# Mutating a minibinder against a DUF4864 protein

The target is a DUF4864 domain-containing protein from Rhodobacterales.

Target sequence: MRNLISARAFSLVVALALAGPAAAQQAEIAETIQRQMDAFLAEDEGAAFGFASPGIQGLFGTPENFGRMVRDGYPMVWSPGDVRFGKLAERGGLWVQNVYVSDAAGAPHLLEYTMEQIDGRWCIAGVRILEMPEAAV

Starting binder: SEENKFTEEDLEKIRKKLVAAAEKVKREYKERKKKGKPVNDEDIEKLFKLLGKIKNPVDVMEAIYQIPRIANEQ

Every structure and binding outcome here is a computational prediction, not a measurement.

## V58Y

Q: Briefly, what does V58Y do to predicted binding?

A: Very little, so the starting design remains the baseline. In the binder's third helix, V58 rests against target G73 and Y74. Tyrosine keeps those contacts, reaches target I129 and hydrogen-bonds to the G73 backbone. The larger side chain fits, but its added contacts bring no evident benefit.

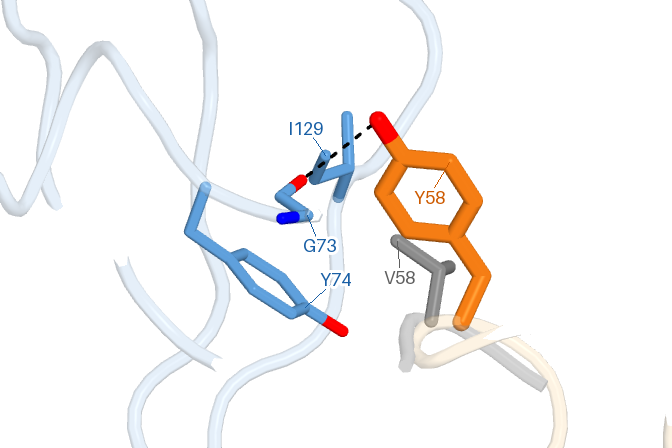
V58Y beside target G73, Y74 and I129, with the old side chain gray, the new one orange and target residues blue. These views use one predicted model apiece and draw its polar contacts as dashes; only those that persist from model to model count as bonds in the text.

## D10A and L18K

Q: How do D10A and L18K affect affinity?

A: Predicted affinity falls sharply, and both are dropped. In the baseline's first helix, D10 forms a salt bridge with target R68, and L18 lies against target L59. The mutant cannot be placed reliably on the target. Alanine removes the bridging charge and lysine brings a charge to a hydrophobic contact, but this design cannot separate their effects.

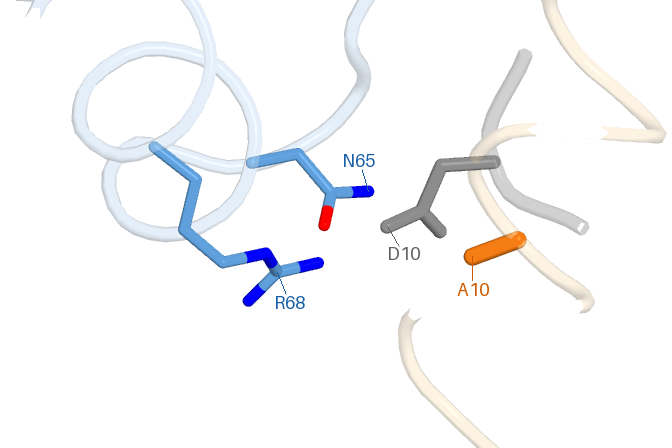
D10A near target N65 and R68, overlaid on the baseline pose.

## P57M

Q: Is the P57M design likely to gain or lose affinity?

A: It is likely to lose affinity, so proline stays. P57, in the third helix, sits against target M69 and G73. Methionine contacts target F60 and M69 instead, and binder V58 also loses touch with G73. The compact ring may suit this spot better than a long, flexible chain.

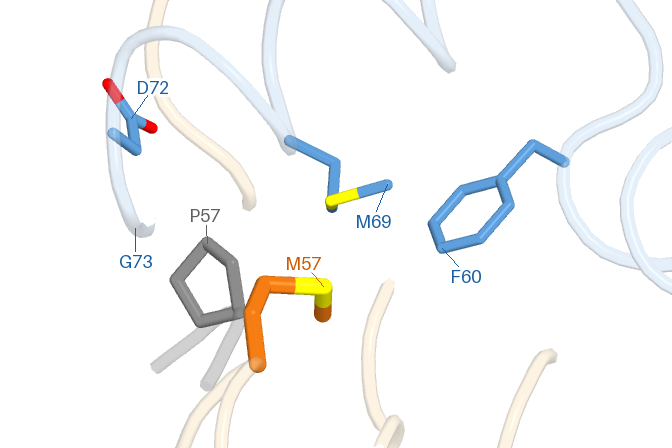
P57M among target F60, M69, D72 and G73.

## V60M and E62L

Q: In short, what do V60M and E62L do to binding?

A: They are predicted to impair it, and the baseline stands. Both lie in the third helix, where V60 grazes target L59 and F60, and E62 pairs with target R128. The mutant's placement is uncertain. Leucine cannot make that salt bridge and methionine may crowd the interface, so either could be responsible.

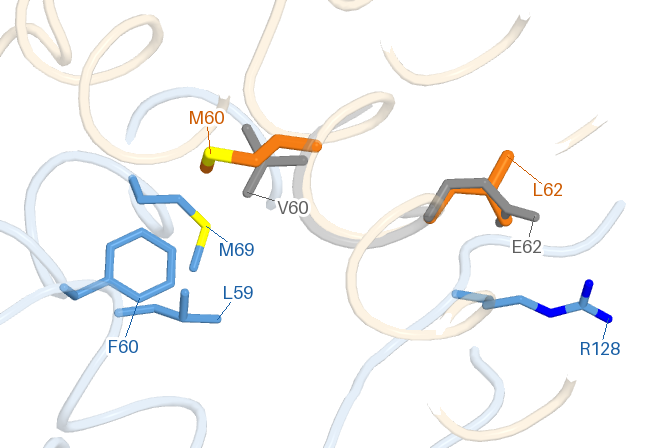
V60M and E62L with target L59, F60, M69 and R128.

## M61Y

Q: What effect does M61Y have on affinity?

A: Predicted affinity drops steeply, so methionine is kept. From the third helix, M61 nestles among target F60, M69, Y74 and G126. With tyrosine, no dependable binding arrangement emerges. This largely hydrophobic pocket probably accommodates a flexible chain better than a rigid ring with a polar tip.

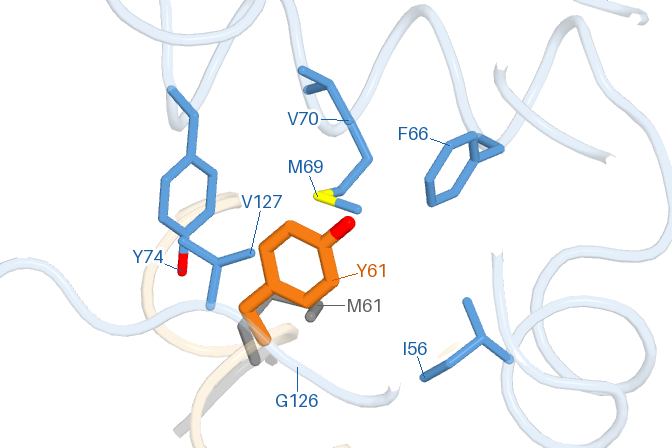
M61Y surrounded by target I56, F66, M69, V70, Y74, G126 and V127.

## V58A and Y65M

Q: Should V58A with Y65M gain or lose affinity?

A: A large loss is expected, and neither is adopted. In the baseline's third helix, V58 covers target G73 and Y74, while Y65 lies against target R128. The mutant has no trustworthy pose. Alanine offers less hydrophobic surface, and methionine lacks a ring to lay against arginine; either loss could matter.

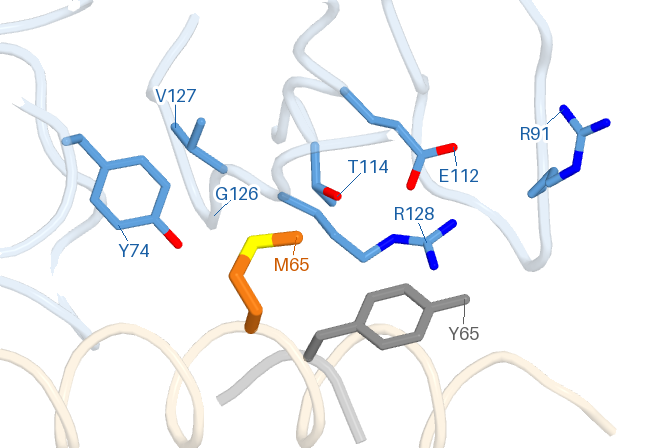
Y65M near target Y74, R91, E112, T114 and R128.

## L18A

Q: Briefly, how does L18A affect binding?

A: It impairs predicted binding, and leucine stays. Binder L18 meets target L59 from the first helix, whereas alanine scarcely reaches it. A new hydrogen bond between binder Y65 and target E112 does not compensate. This single mutation suggests that the leucine-to-leucine contact helps hold the complex together.

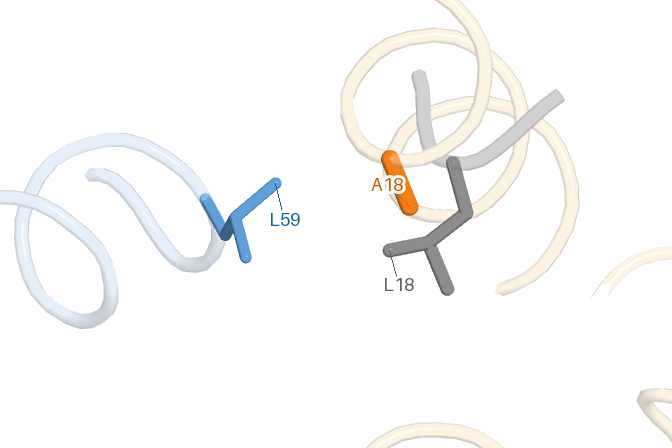
L18A opposite target L59.

## K17T and E62M

Q: How does affinity respond to K17T and E62M?

A: It decreases greatly in the prediction, leaving the baseline unchanged. K17, in the first helix, leans on target L59 and hydrogen-bonds to its backbone, while binder E62 bridges to target R128. The mutant's position is unresolved. Threonine is probably too short to replace lysine and methionine has no charge, but their shares of the loss are unknown.

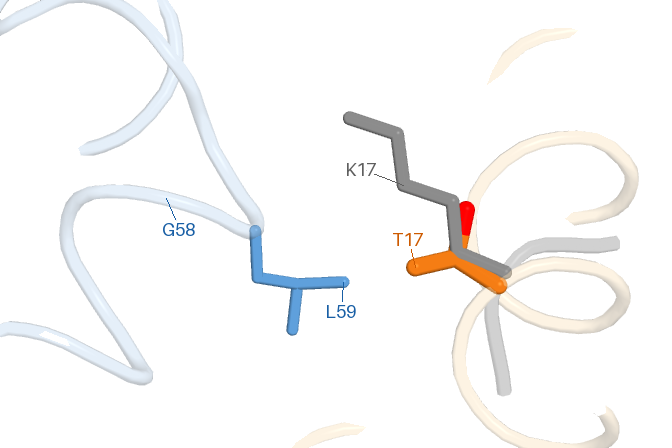
K17T beside target G58 and L59.

## P68L

Q: Is P68L likely to gain or lose affinity?

A: It is likely to gain a great deal, and it becomes the baseline. P68, in the third helix, has no lasting contact with the target. Leucine brushes L94, T114, E116 and A125 on the target's strands, and binder N72 now settles against L94. These contacts are light for so large a gain. Removing proline may also steady the helix by restoring a backbone hydrogen bond.

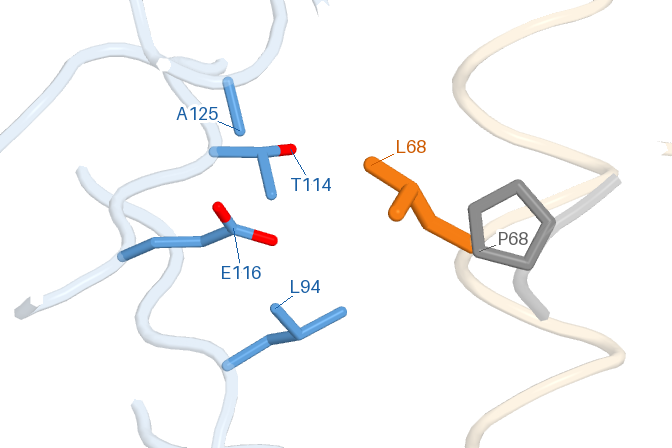
P68L facing target L94, T114, E116 and A125.

## L18F and E62K

Q: In brief, what do L18F and E62K do to binding?

A: They severely impair predicted binding, so the P68L baseline stands. Binder F18 still contacts target L59, but K62 gives up the salt bridge to target R128, whose positive charge could repel it. Binder N4 and F6 lose their backbone hydrogen bonds to target R71 and D72. New contacts from binder P57 to target F60 and binder L68 to target A125 do not compensate. Charge reversal is a plausible cause, though phenylalanine's bulk may contribute.

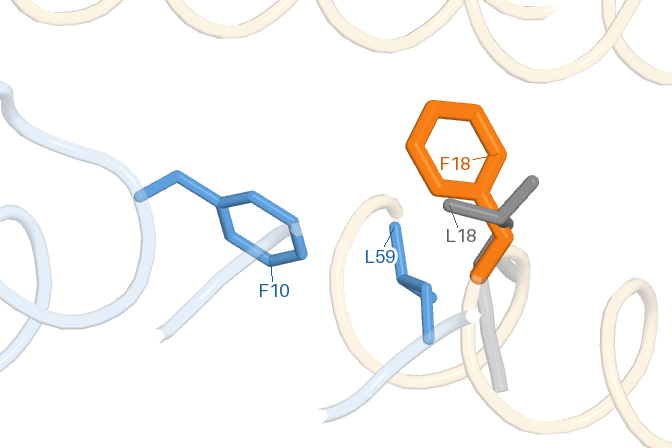
L18F near target F10 and L59, with the old binder overlaid on the new pose.

## K5I and L18W

Q: What is the effect of K5I and L18W on affinity?

A: Predicted affinity decreases sharply, and both are discarded. K5, in the binder's opening loop, skims target R68 and D72, while binder L18 contacts target L59. The mutant cannot be positioned with confidence. Tryptophan may be too bulky for leucine's place, but losing lysine near the acidic D72 could also matter.

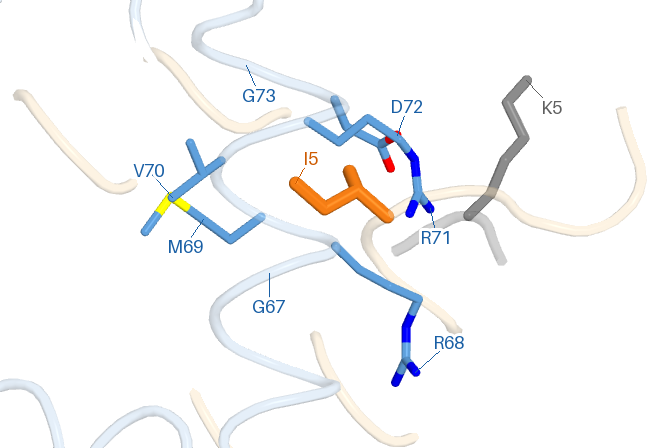
K5I beside the target stretch from G67 to G73, overlaid on the baseline pose.

## D10T and Q74D

Q: Would D10T with Q74D gain or lose affinity?

A: Probably neither; predicted affinity holds, and the baseline is unchanged. Binder T10 gives up the salt bridge to target R68 and only grazes target N65. The binder's terminal residue 74 stays free of the target either way. Binder L68 gains contact with target A125, while binder N4 loses its backbone bond to target R71. The salt bridge looks dispensable here, which casts suspicion on L18K in the earlier pairing with D10A.

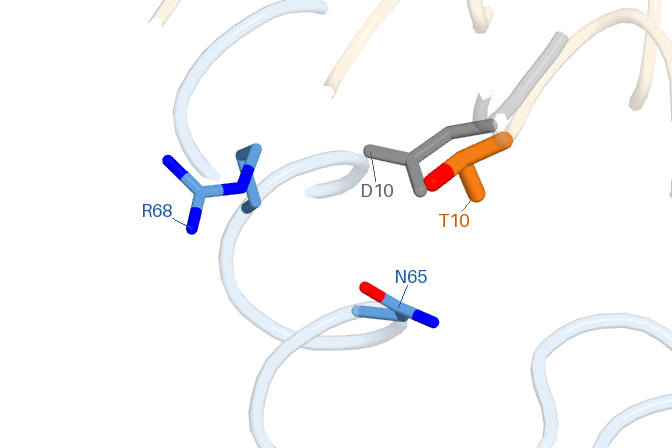
D10T near target N65 and R68.

## I14V and V60I

Q: Briefly, how do I14V and V60I affect binding?

A: They improve predicted binding, and both join P68L in the baseline. In the first helix, V14 keeps isoleucine's contacts with target L59 and F60. In the third, I60 lightly touches target F60, where valine grazed L59 too. Binder V58 loses contact with target G73, and binder M61 with target F60. The contacts do not explain the gain, and neither mutation can be credited alone.

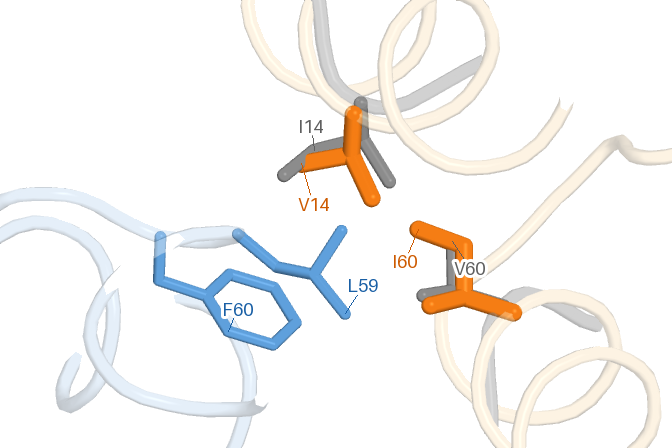
I14V and V60I beside target L59 and F60.

## K35A and E73A

Q: How do K35A and E73A change affinity?

A: There is no discernible predicted effect, and neither is carried forward. K35 in the first helix and E73 in the third have no persistent target contacts. Of the alanines, only A73 even brushes the target, at G92. These charges seem to contribute little to the interface.

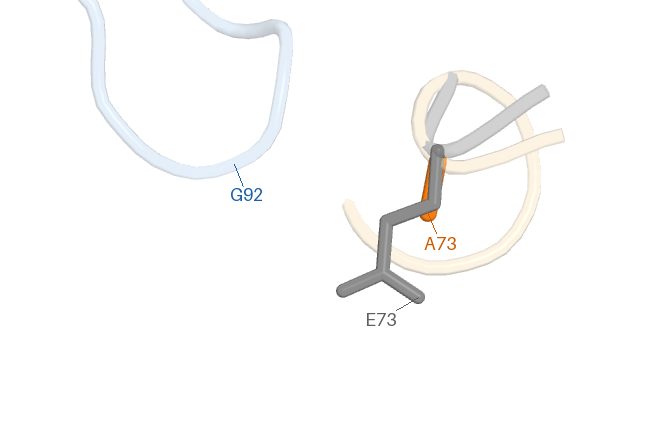
E73A near target G92.

## A20K and K30E

Q: Is a design with A20K and K30E likely to gain or lose affinity?

A: Likely neither, so the baseline stays. Both positions lie in the first helix and keep clear of the target before and after mutation, which probably explains their tolerance of altered charge. Binder E62 fits more closely against target R128, without evident benefit.

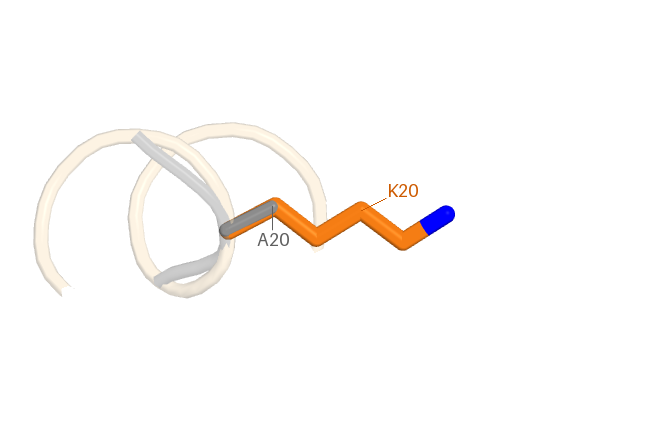
A20K, with no target residue close enough to draw.

## P57Q and Y65E

Q: In short, what do P57Q and Y65E do to binding?

A: They weaken predicted binding and are dropped. Binder Q57 keeps proline's contacts with target M69 and G73 and adds D72. Binder Y65, which by now hydrogen-bonds to target R91, lies against R128. Glutamate retains the R128 contact and bonds to target T114 instead, but brings its negative charge near target E112. Binder V58 and M61 lose contact with target Y74 and M69, respectively. Repulsion and looser packing may both contribute.

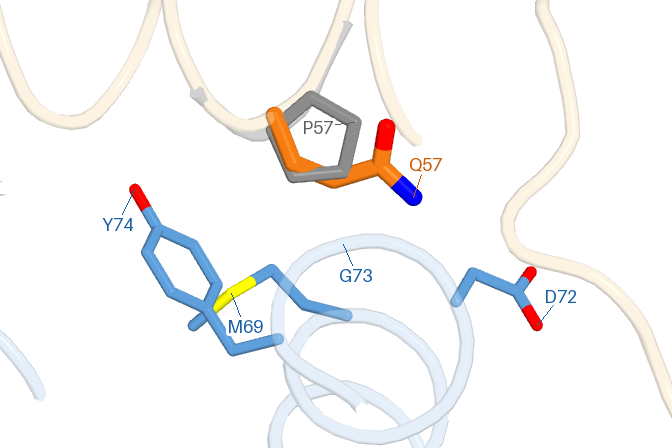
P57Q among target M69, D72, G73 and Y74.

## S1E and P57N

Q: What effect do S1E and P57N have on affinity?

A: Predicted affinity decreases, and the baseline is retained. The binder's first residue stays off the target either way. Binder N57 keeps the contacts with target M69 and G73 and hydrogen-bonds to the M69 backbone, but binder V58 loses target Y74. Position 57 is the likelier cause: each replacement tried there comes with a lost V58 contact, suggesting that proline helps position its neighbor.

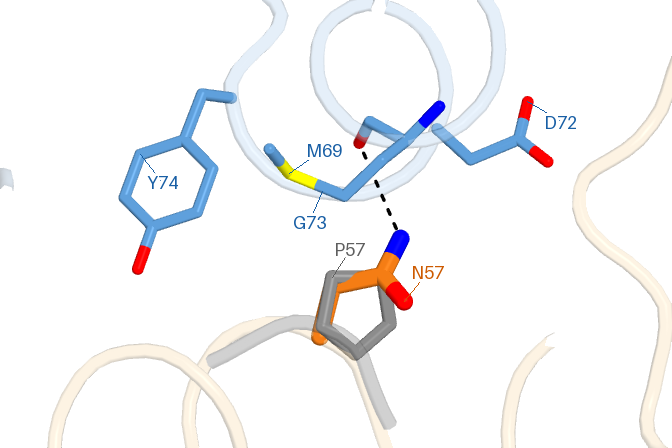
P57N among target M69, D72, G73 and Y74.

## K5W

Q: Should K5W gain or lose affinity?

A: It is expected to lose affinity, so lysine stays. In the opening loop, K5 only skims target R68, R71 and D72. Tryptophan presses against D72 and forms a backbone hydrogen bond with it. These closer contacts do not explain the loss, though lysine's charge may suit the acidic neighbor better.

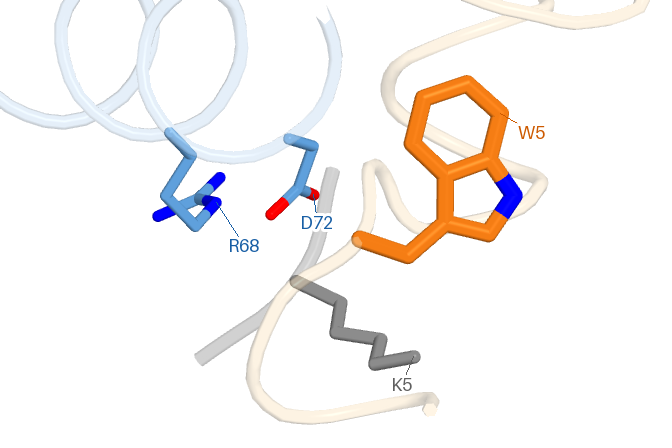
K5W beside target R68 and D72.

## N4G and K30E

Q: Briefly, how do N4G and K30E affect binding?

A: They leave predicted binding about the same, and neither is adopted. Binder N4, in the opening loop, rests on target R71 and makes a backbone hydrogen bond to it. Glycine only brushes target R68, R71 and D72, while binder position 30 again stays clear. The asparagine's contacts appear expendable.

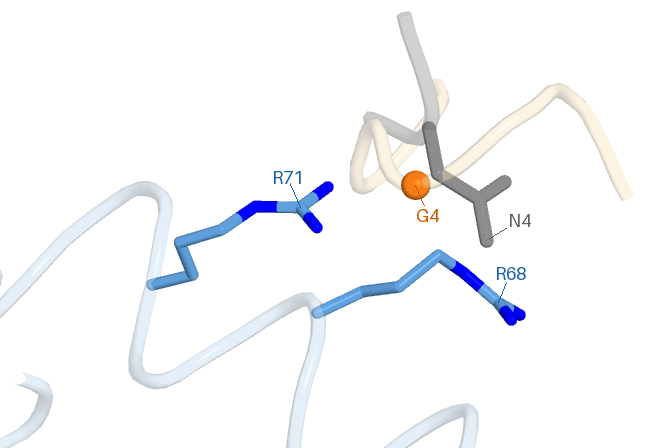
N4G near target R68 and R71.

## The resulting design

The best design carries I14V, V60I and P68L. Its predicted binding is far better than the starting design's, and its interface is modelled with confidence.

Final binder: SEENKFTEEDLEKVRKKLVAAAEKVKREYKERKKKGKPVNDEDIEKLFKLLGKIKNPVDIMEAIYQILRIANEQ

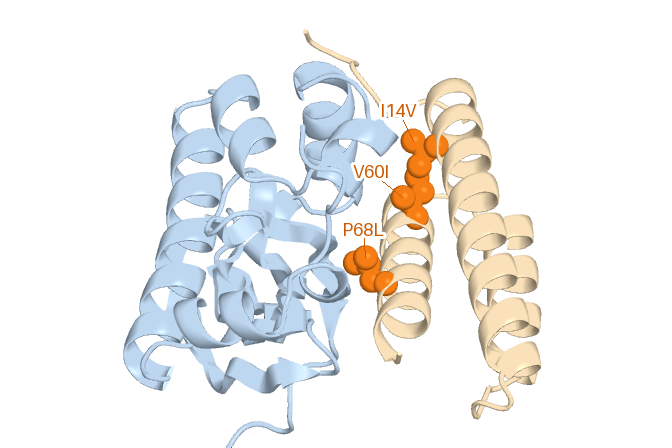
The whole final complex, with the target pale blue, the binder pale orange and side chains that differ from the start as orange spheres.

## What this target wants from a binder

The predictions favor moderately sized hydrophobic side chains against the target's helices. Binder V14 and L18 meet target L59, I64 meets I56 and L59, and flexible M61 fits among M69, Y74 and G126. Binder P57 and V58 cover target M69, G73 and Y74. Binder F6 contacts target F60, R68, M69 and D72, although neither it nor I64 is tested by mutation.

On the target's strands, the predictions favor binder L68 over proline, near L94 and A125; this is the clearest single gain. They also support keeping acidic E62 and aromatic Y65 beside target R128, and long K17 by the backbone of target G58 and L59, though these three are only mutated in pairs.

The changes to avoid are tyrosine at binder position 61, tryptophan at 5, alanine at 18 and methionine at 57. Paired mutations also argue against bulky or charged residues at 18, polar replacements at 57 and an acid near target E112. Binder positions 4 and 10, and those away from the target, appear more forgiving. Extra contacts alone do not ensure better predicted binding.